Our target is a penicillin-binding transpeptidase domain-containing protein from Clostridium scindens, possibly just one domain of it. The site we are looking at is the exposed edge of a beta sheet, together with the sheet's face and the neighboring helices.

Here is the target's sequence: MLPIENEMVKEENIQAIKNSLFVSDISIGRLYGKTDTGVVDGQNSNGWFIGLIEHGERVYYLATNLQNADNATGSTATEIAIEILNSIFS

And here is our starting design, an 87-residue minibinder: MDPDRLWRRVAAILGDPDLELPTVEELDDGTLILRFSSPNGVHIVAPSARADAALGVADELARRSVPDPEHAAQIRRAPRDVRRLAQ

Computed backbone of the complex, before any changes:
């Protein structure tokens, strides 16, 4: 049996990570993750979103990568990730 | 899933009317890889109920698709925080 204090510390650590990674509530759940934008020769070359969505009592993990587009940014990757999640889970 | 509606929304977000319809690959563990293609690029998404599967795809894509090693390493660090939420 784990000590009660250890369980409280673990829960606080998870909540702190959730607070730092929170992106938005969307129609099918609560979205967390990180974005990143790669730049090569002064131009955007890769946009990334890496995260998870809480959908009901289940959690799904995802990675979205945009390559070689004029707007290949992390923000665009996030917007596309949301559209895909809505399409899959709605 | 309605792939025509999804395609129209993704094409609008990218501003790319020449975006091709997505291909869908399902891995053995149920992970879906959706791949949108255009003349200028490839766009990949991998939703999964398993953290290791989805974030492993991100690691592999970063290794193969990101030419700057320091940027690829930065991308591969992002899954650590996401994995903690799975634990």

Every structure and outcome you will meet is a computed prediction, and none comes from an assay.

The binder lays its third strand along the target's edge strand, which runs from Tyr61 to Gln67. Its first helix meets the target helix bearing Ile80 and Ile84, while its second and third helices cover the sheet around target Trp48 and Ile50. We compare each design with the current lead, initially this starting binder, and carry mutations forward only when they improve on it.

With isoleucine in place of Ala86, the binder appears to match the current lead in predicted binding. This position, at the end of the third helix, rests against target Tyr61 with either side chain. The extra carbons find no new partner, and alanine stays.

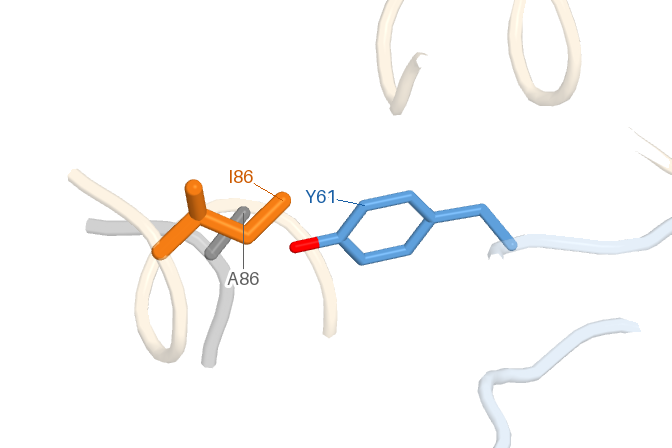
Isoleucine in place of binder Ala86 beside target Tyr61, with the old side chain gray, the new one orange and target residues blue. In every panel, a dashed line is a polar contact in that particular model; the text goes by what most predictions agree on, which may be fewer bonds.

As far as predicted binding goes, valine in place of His43 together with valine in place of Ala54 is detrimental. On the binder's third strand, position 43 trades target Leu66 for Thr64 and Ile84. In the second helix, position 54 still meets target Tyr61, but binder Ser48 loses its backbone hydrogen bond to that tyrosine. The strand pairing may be disturbed, though we cannot say which mutation is responsible.

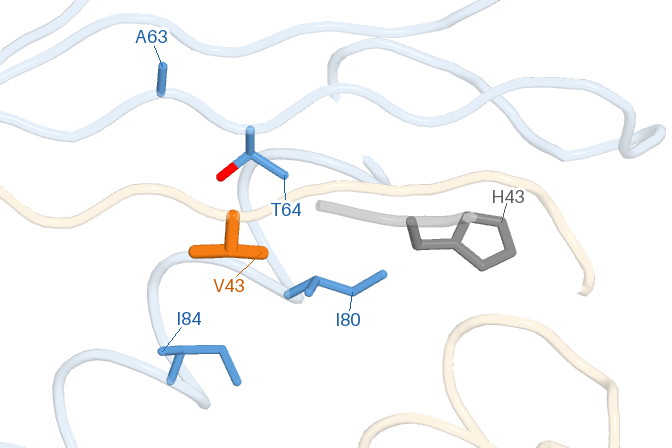
Valine in place of binder His43, with the old binder laid onto the new pose, near target Ala63, Thr64, Ile80 and Ile84.

Applied to this binder, tyrosine in place of Ile13 is predicted to be highly detrimental. The isoleucine, in the first helix, nestles against target Glu79, Ile80 and Glu83. Tyrosine adds a hydrogen bond to Glu79 but gives up Glu83, as does binder Leu6. A long aromatic ring probably fits poorly between these helices, and the new hydrogen bond does not compensate.

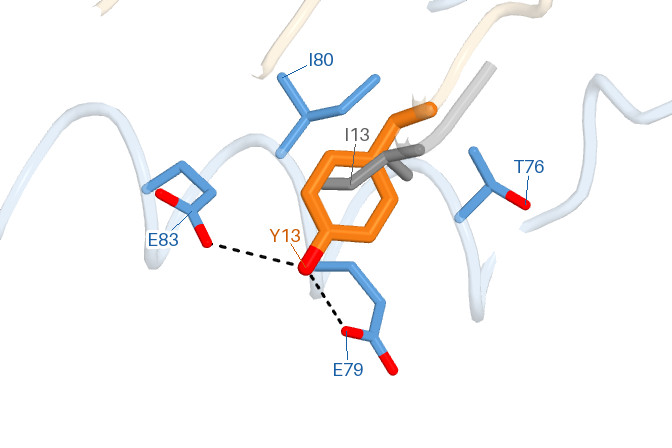
Tyrosine in place of binder Ile13, with target Thr76, Glu79, Ile80 and Glu83.

The binder with alanine in place of Val45 is expected to match the current lead. This third-strand residue keeps target Thr64 but no longer reaches Ile84, and binder Ile13 slips away from target Glu83. Those contacts seem dispensable here, although trimming them gains us nothing.

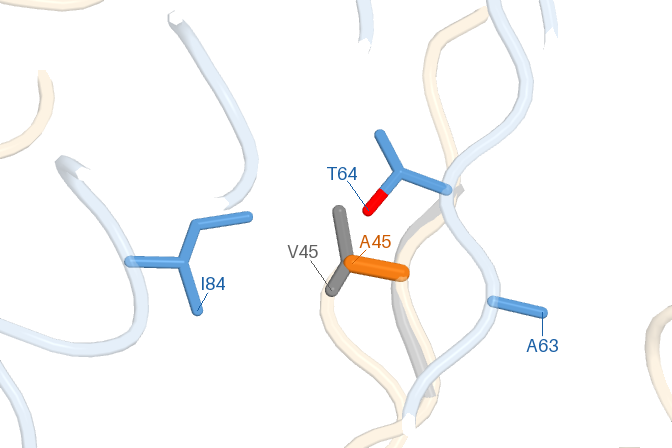
Alanine in place of binder Val45, near target Ala63, Thr64 and Ile84.

Carrying tryptophan in place of Ala54 and methionine in place of Asp81, the binder binds worse than the current lead in the model. The tryptophan spreads from target Tyr61 to Ile50 and Leu62, hydrogen bonding to the Leu62 backbone, while binder Ala62 and Val82 lose their contacts with target Trp48 and Ile50, respectively. In the third helix, methionine forfeits the aspartate's salt bridge to target Lys34 and only grazes Ile17 and Leu21. Crowding, the lost charge pair, or both could account for the result.

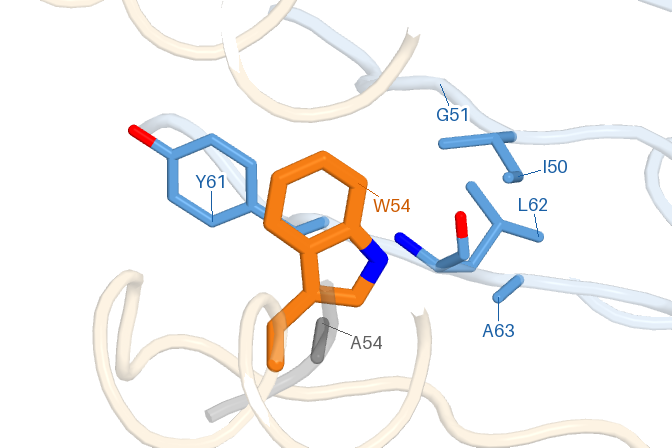
Tryptophan in place of binder Ala54, with target Ile50, Gly51, Tyr61, Leu62 and Ala63.

The variant with valine in place of Ala86 is predicted to keep the affinity of the current lead. Like alanine and isoleucine, valine simply leans on target Tyr61. This end of the helix seems indifferent among these aliphatic side chains.

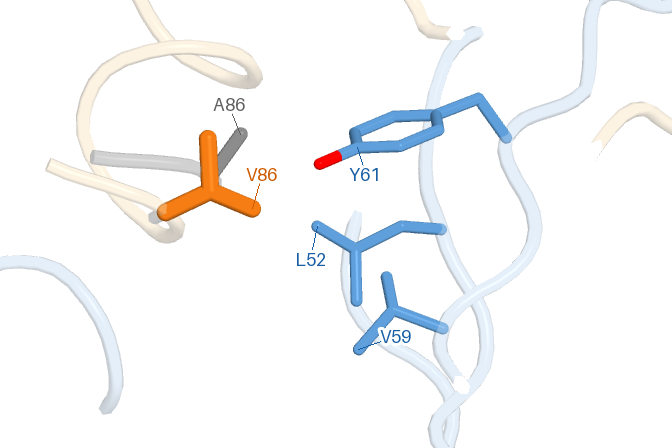
Valine in place of binder Ala86, near target Leu52, Val59 and Tyr61.

With glutamate in place of Gln87, the modelled binder appears to hold the target about as well as the current lead. The terminal glutamine only brushes target Lys10. You might expect a negative charge to pair with that lysine, but the glutamate makes no lasting contact, perhaps because the chain end is mobile.

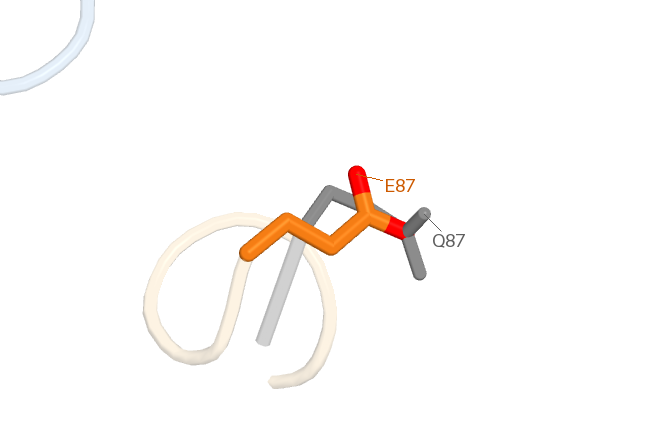
Glutamate in place of binder Gln87, with no target residue close enough to be drawn.

For binding the target, methionine in place of Pro79 is computed to be beneficial. Both residues sit against target Ile50, but now binder Ile75 reaches Ile50 too, and binder Pro47 picks up target Phe89. Proline lacks the amide hydrogen a helix normally uses, so methionine plausibly steadies the third helix while offering a flexible, greasy side chain to the sheet. This design becomes the current lead.

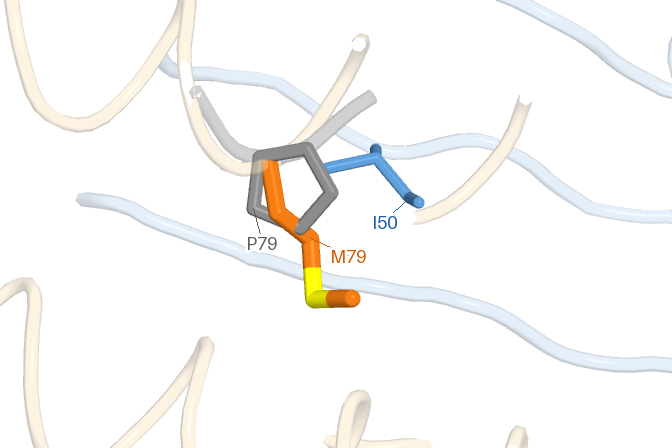
Methionine in place of binder Pro79, beside target Ile50.

Applied to this new lead, leucine in place of Arg9 is predicted to be neutral. The arginine, in the first helix, lies along target Glu83 and forms a salt bridge with it, whereas leucine hardly reaches it. Exposed charge pairs compete with water, which may be why this one can go at so little cost. Arginine stays.

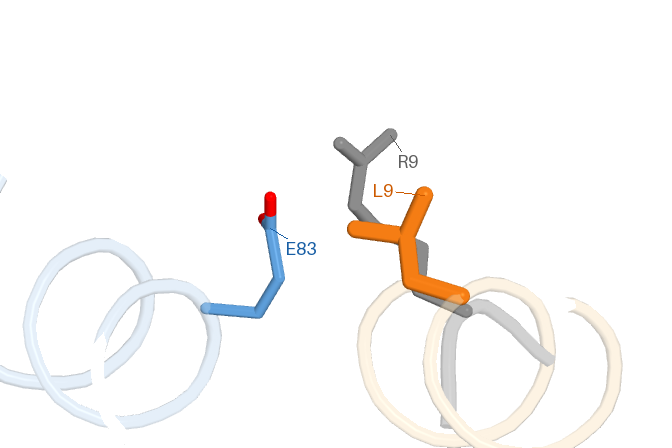
Leucine in place of binder Arg9, beside target Glu83.

The binder with lysine in place of Arg84 matches the current lead in predicted affinity. Either side chain runs from the third helix alongside target Ile17, presumably using its hydrocarbon stem. Binder Ile75 loses touch with target Asp36, with no evident penalty.

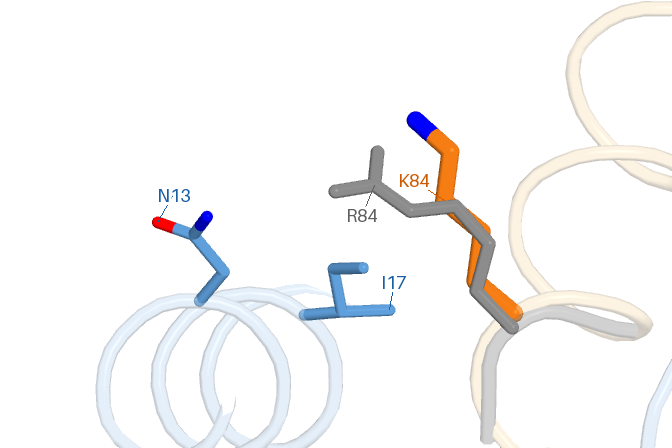
Lysine in place of binder Arg84, near target Asn13 and Ile17.

Carrying glutamate in place of Asp4 and asparagine in place of Leu61, the binder is predicted to bind better than the current lead. Position 4, in the first helix, has no stable target contact either way. Position 61, in the second helix, stays against target Trp48.

What changes is the strand pairing. Backbone hydrogen bonds from binder His43 and Val45 to target Asn65 and Ala63 give way to bonds from binder Val42 and Ile44 to target Gln67 and Asn65, as in the starting model. Binder His43 also bonds to the Gln67 backbone. A small polar residue may suit the border between the tryptophan and its polar neighbors, but the two mutations are not tested separately. Both go into the current lead.

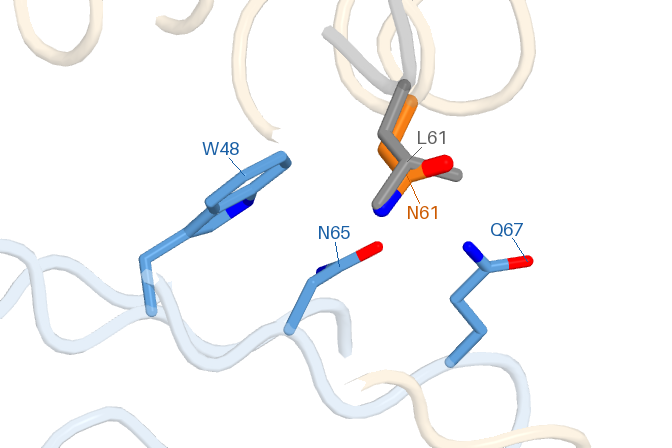
Asparagine in place of binder Leu61, with target Trp48, Asn65 and Gln67.

The variant with valine in place of Ile13 and isoleucine in place of Val42 is expected to lose affinity. The shorter residue at 13 keeps target Glu79 and Ile80 but falls short of Glu83. On the third strand, position 42 loses its backbone bond to target Gln67 and only skims Asn65 and Leu66, and binder His43 lets go of Gln67 too. That end of the pairing seems to loosen, though either mutation could be the cause.

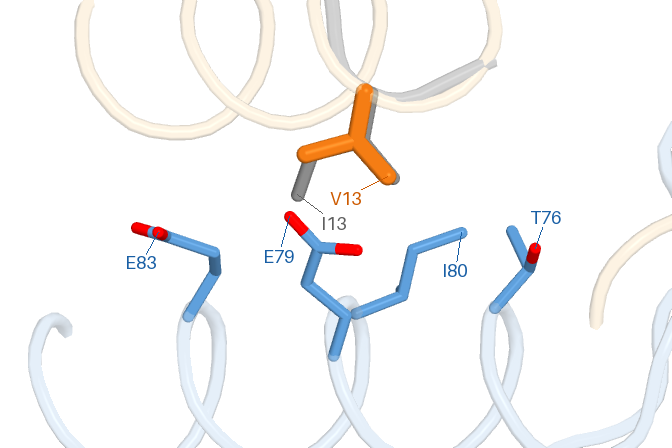
Valine in place of binder Ile13, with target Thr76, Glu79, Ile80 and Glu83.

With valine in place of Asn61, the binder appears to fall far below the current lead in predicted binding. Valine keeps target Trp48 and adds Asn65, but the strand slides by two residues: binder Asn40 now pairs with target Gln67, and binder Val42 with Asn65. Binder Phe36 also leaves target Ile84. Unlike leucine and asparagine, valine branches right next to the backbone, and that shape may sit badly where this helix meets the target.

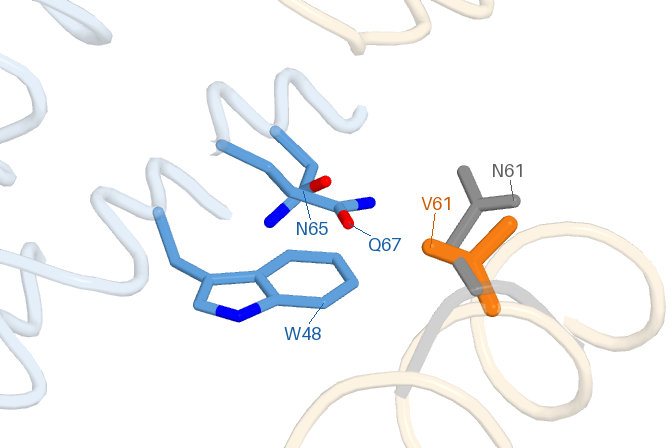
Valine in place of binder Asn61, with target Trp48, Asn65 and Gln67.

As far as modelled binding goes, glutamine in place of Asp2 together with arginine in place of Leu85 is detrimental. Position 2, near the start of the chain, stays in glancing contact with target Ser87. Leu85, in the third helix, lies among target Ile17, Lys18 and Leu52. Arginine keeps Leu52 but leaves the other two for Leu21 and Tyr32, gaining a hydrogen bond to Tyr32 and a salt bridge to Glu54. Putting a charge into this largely hydrophobic patch is the likelier cause, although the paired mutation leaves that unproven.

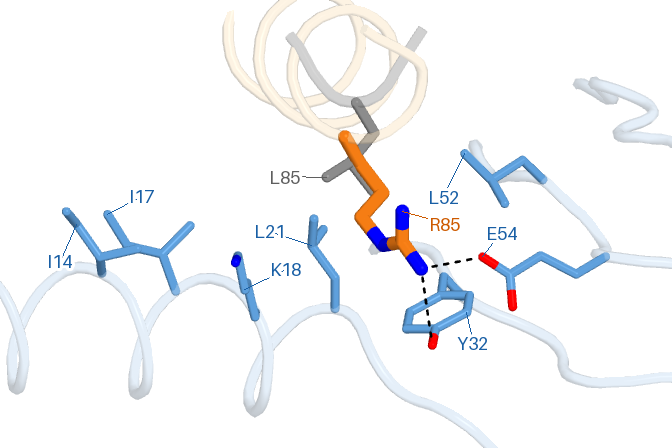
Arginine in place of binder Leu85, among target Ile14, Ile17, Lys18, Leu21, Tyr32, Leu52 and Glu54.

Applied to the current lead, isoleucine in place of Pro47 is predicted to be beneficial. The proline, in the third strand, rests on target Ile88. Isoleucine makes only light contact with target Tyr60, Tyr61, Leu62, Ile84 and Ile88, and binder Asn40 gains a backbone hydrogen bond to target Asn68. Such faint packing hardly explains the gain. More plausibly, isoleucine favors a regular strand where proline interrupts one. We carry it forward.

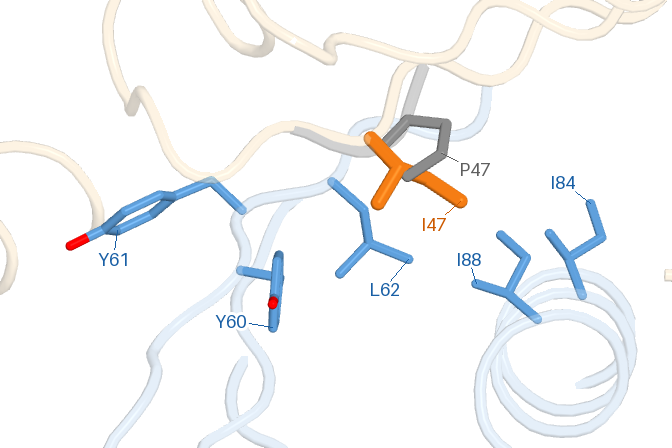
Isoleucine in place of binder Pro47, with target Tyr60, Tyr61, Leu62, Ile84 and Ile88.

The binder with valine in place of Asn40 matches the current lead in computed binding. This loop residue holds target Asn68 through a backbone hydrogen bond, which valine preserves, so the side chain probably matters little. Asparagine stays.

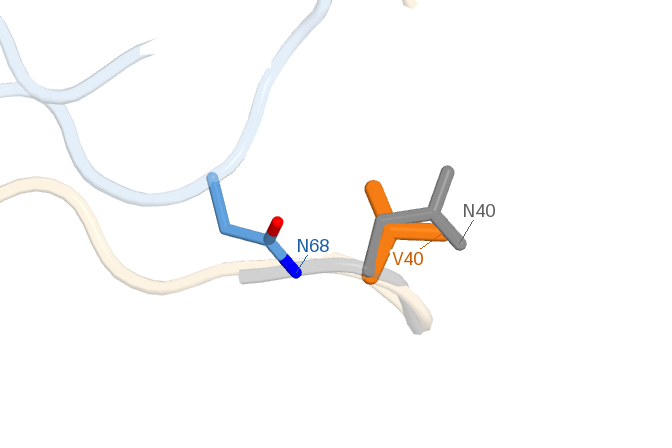
Valine in place of binder Asn40, beside target Asn68.

Carrying isoleucine in place of Val45, the binder is expected to bind like the current lead. The larger side chain meets the same target residues, Thr64 and Ile84, while binder Phe36 loses its contact with Ile84. Together with the earlier alanine, this suggests some latitude in size here.

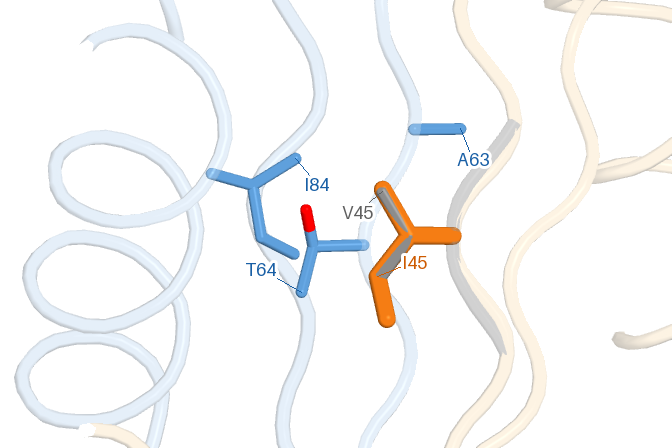
Isoleucine in place of binder Val45, near target Ala63, Thr64 and Ile84.

The variant with methionine in place of Ile75 is predicted to keep the affinity of the current lead. This third-helix residue stays on target Trp48 and exchanges Asp36 for Ile50. Binder Ala78 moves onto Trp48 as binder Ala62 and Val66 come off it. The gains and losses seem to cancel, and isoleucine stays.

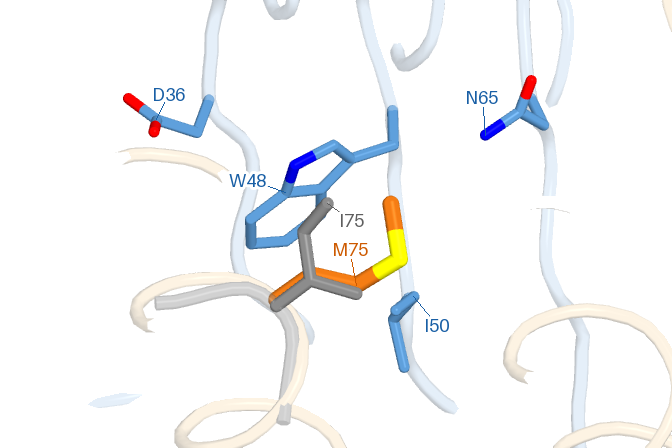
Methionine in place of binder Ile75, with target Asp36, Trp48, Ile50 and Asn65.

Our best design overall therefore has glutamate in place of Asp4, isoleucine in place of Pro47, asparagine in place of Leu61 and methionine in place of Pro79. It is predicted to bind far better than the starting binder, and its interface is modelled with confidence.

Here is its sequence: MDPERLWRRVAAILGDPDLELPTVEELDDGTLILRFSSPNGVHIVAISARADAALGVADENARRSVPDPEHAAQIRRAMRDVRRLAQ

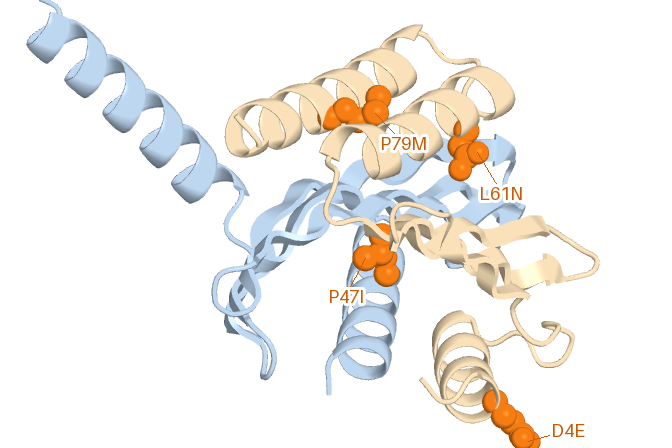
The whole final complex, with the target pale blue, the binder pale orange and the side chains that differ from the start as orange spheres.

So what does this target want? The predictions favor a regular binder strand whose positions 42, 44, 46 and 48 pair through the backbone with target Gln67, Asn65, Ala63 and Tyr61. They favor isoleucine over proline at binder position 47, and methionine over proline at 79, against target Ile50. Beside target Trp48, they favor asparagine at binder position 61 and strongly disfavor valine. On the target helix around Ile80, they favor isoleucine at binder position 13 and strongly disfavor tyrosine.

More tentatively, since the evidence comes from paired mutations, they favor keeping the binder's Val42 and His43, a small Ala54 against target Tyr61, Asp81, and a hydrophobic Leu85 near target Ile17 and Leu52. Binder positions 9, 40, 45, 75, 84, 86 and 87 tolerate the substitutions tried. Extra hydrogen bonds and salt bridges do not by themselves improve the predictions, so avoid pursuing them at the expense of hydrophobic fit or an intact strand pairing.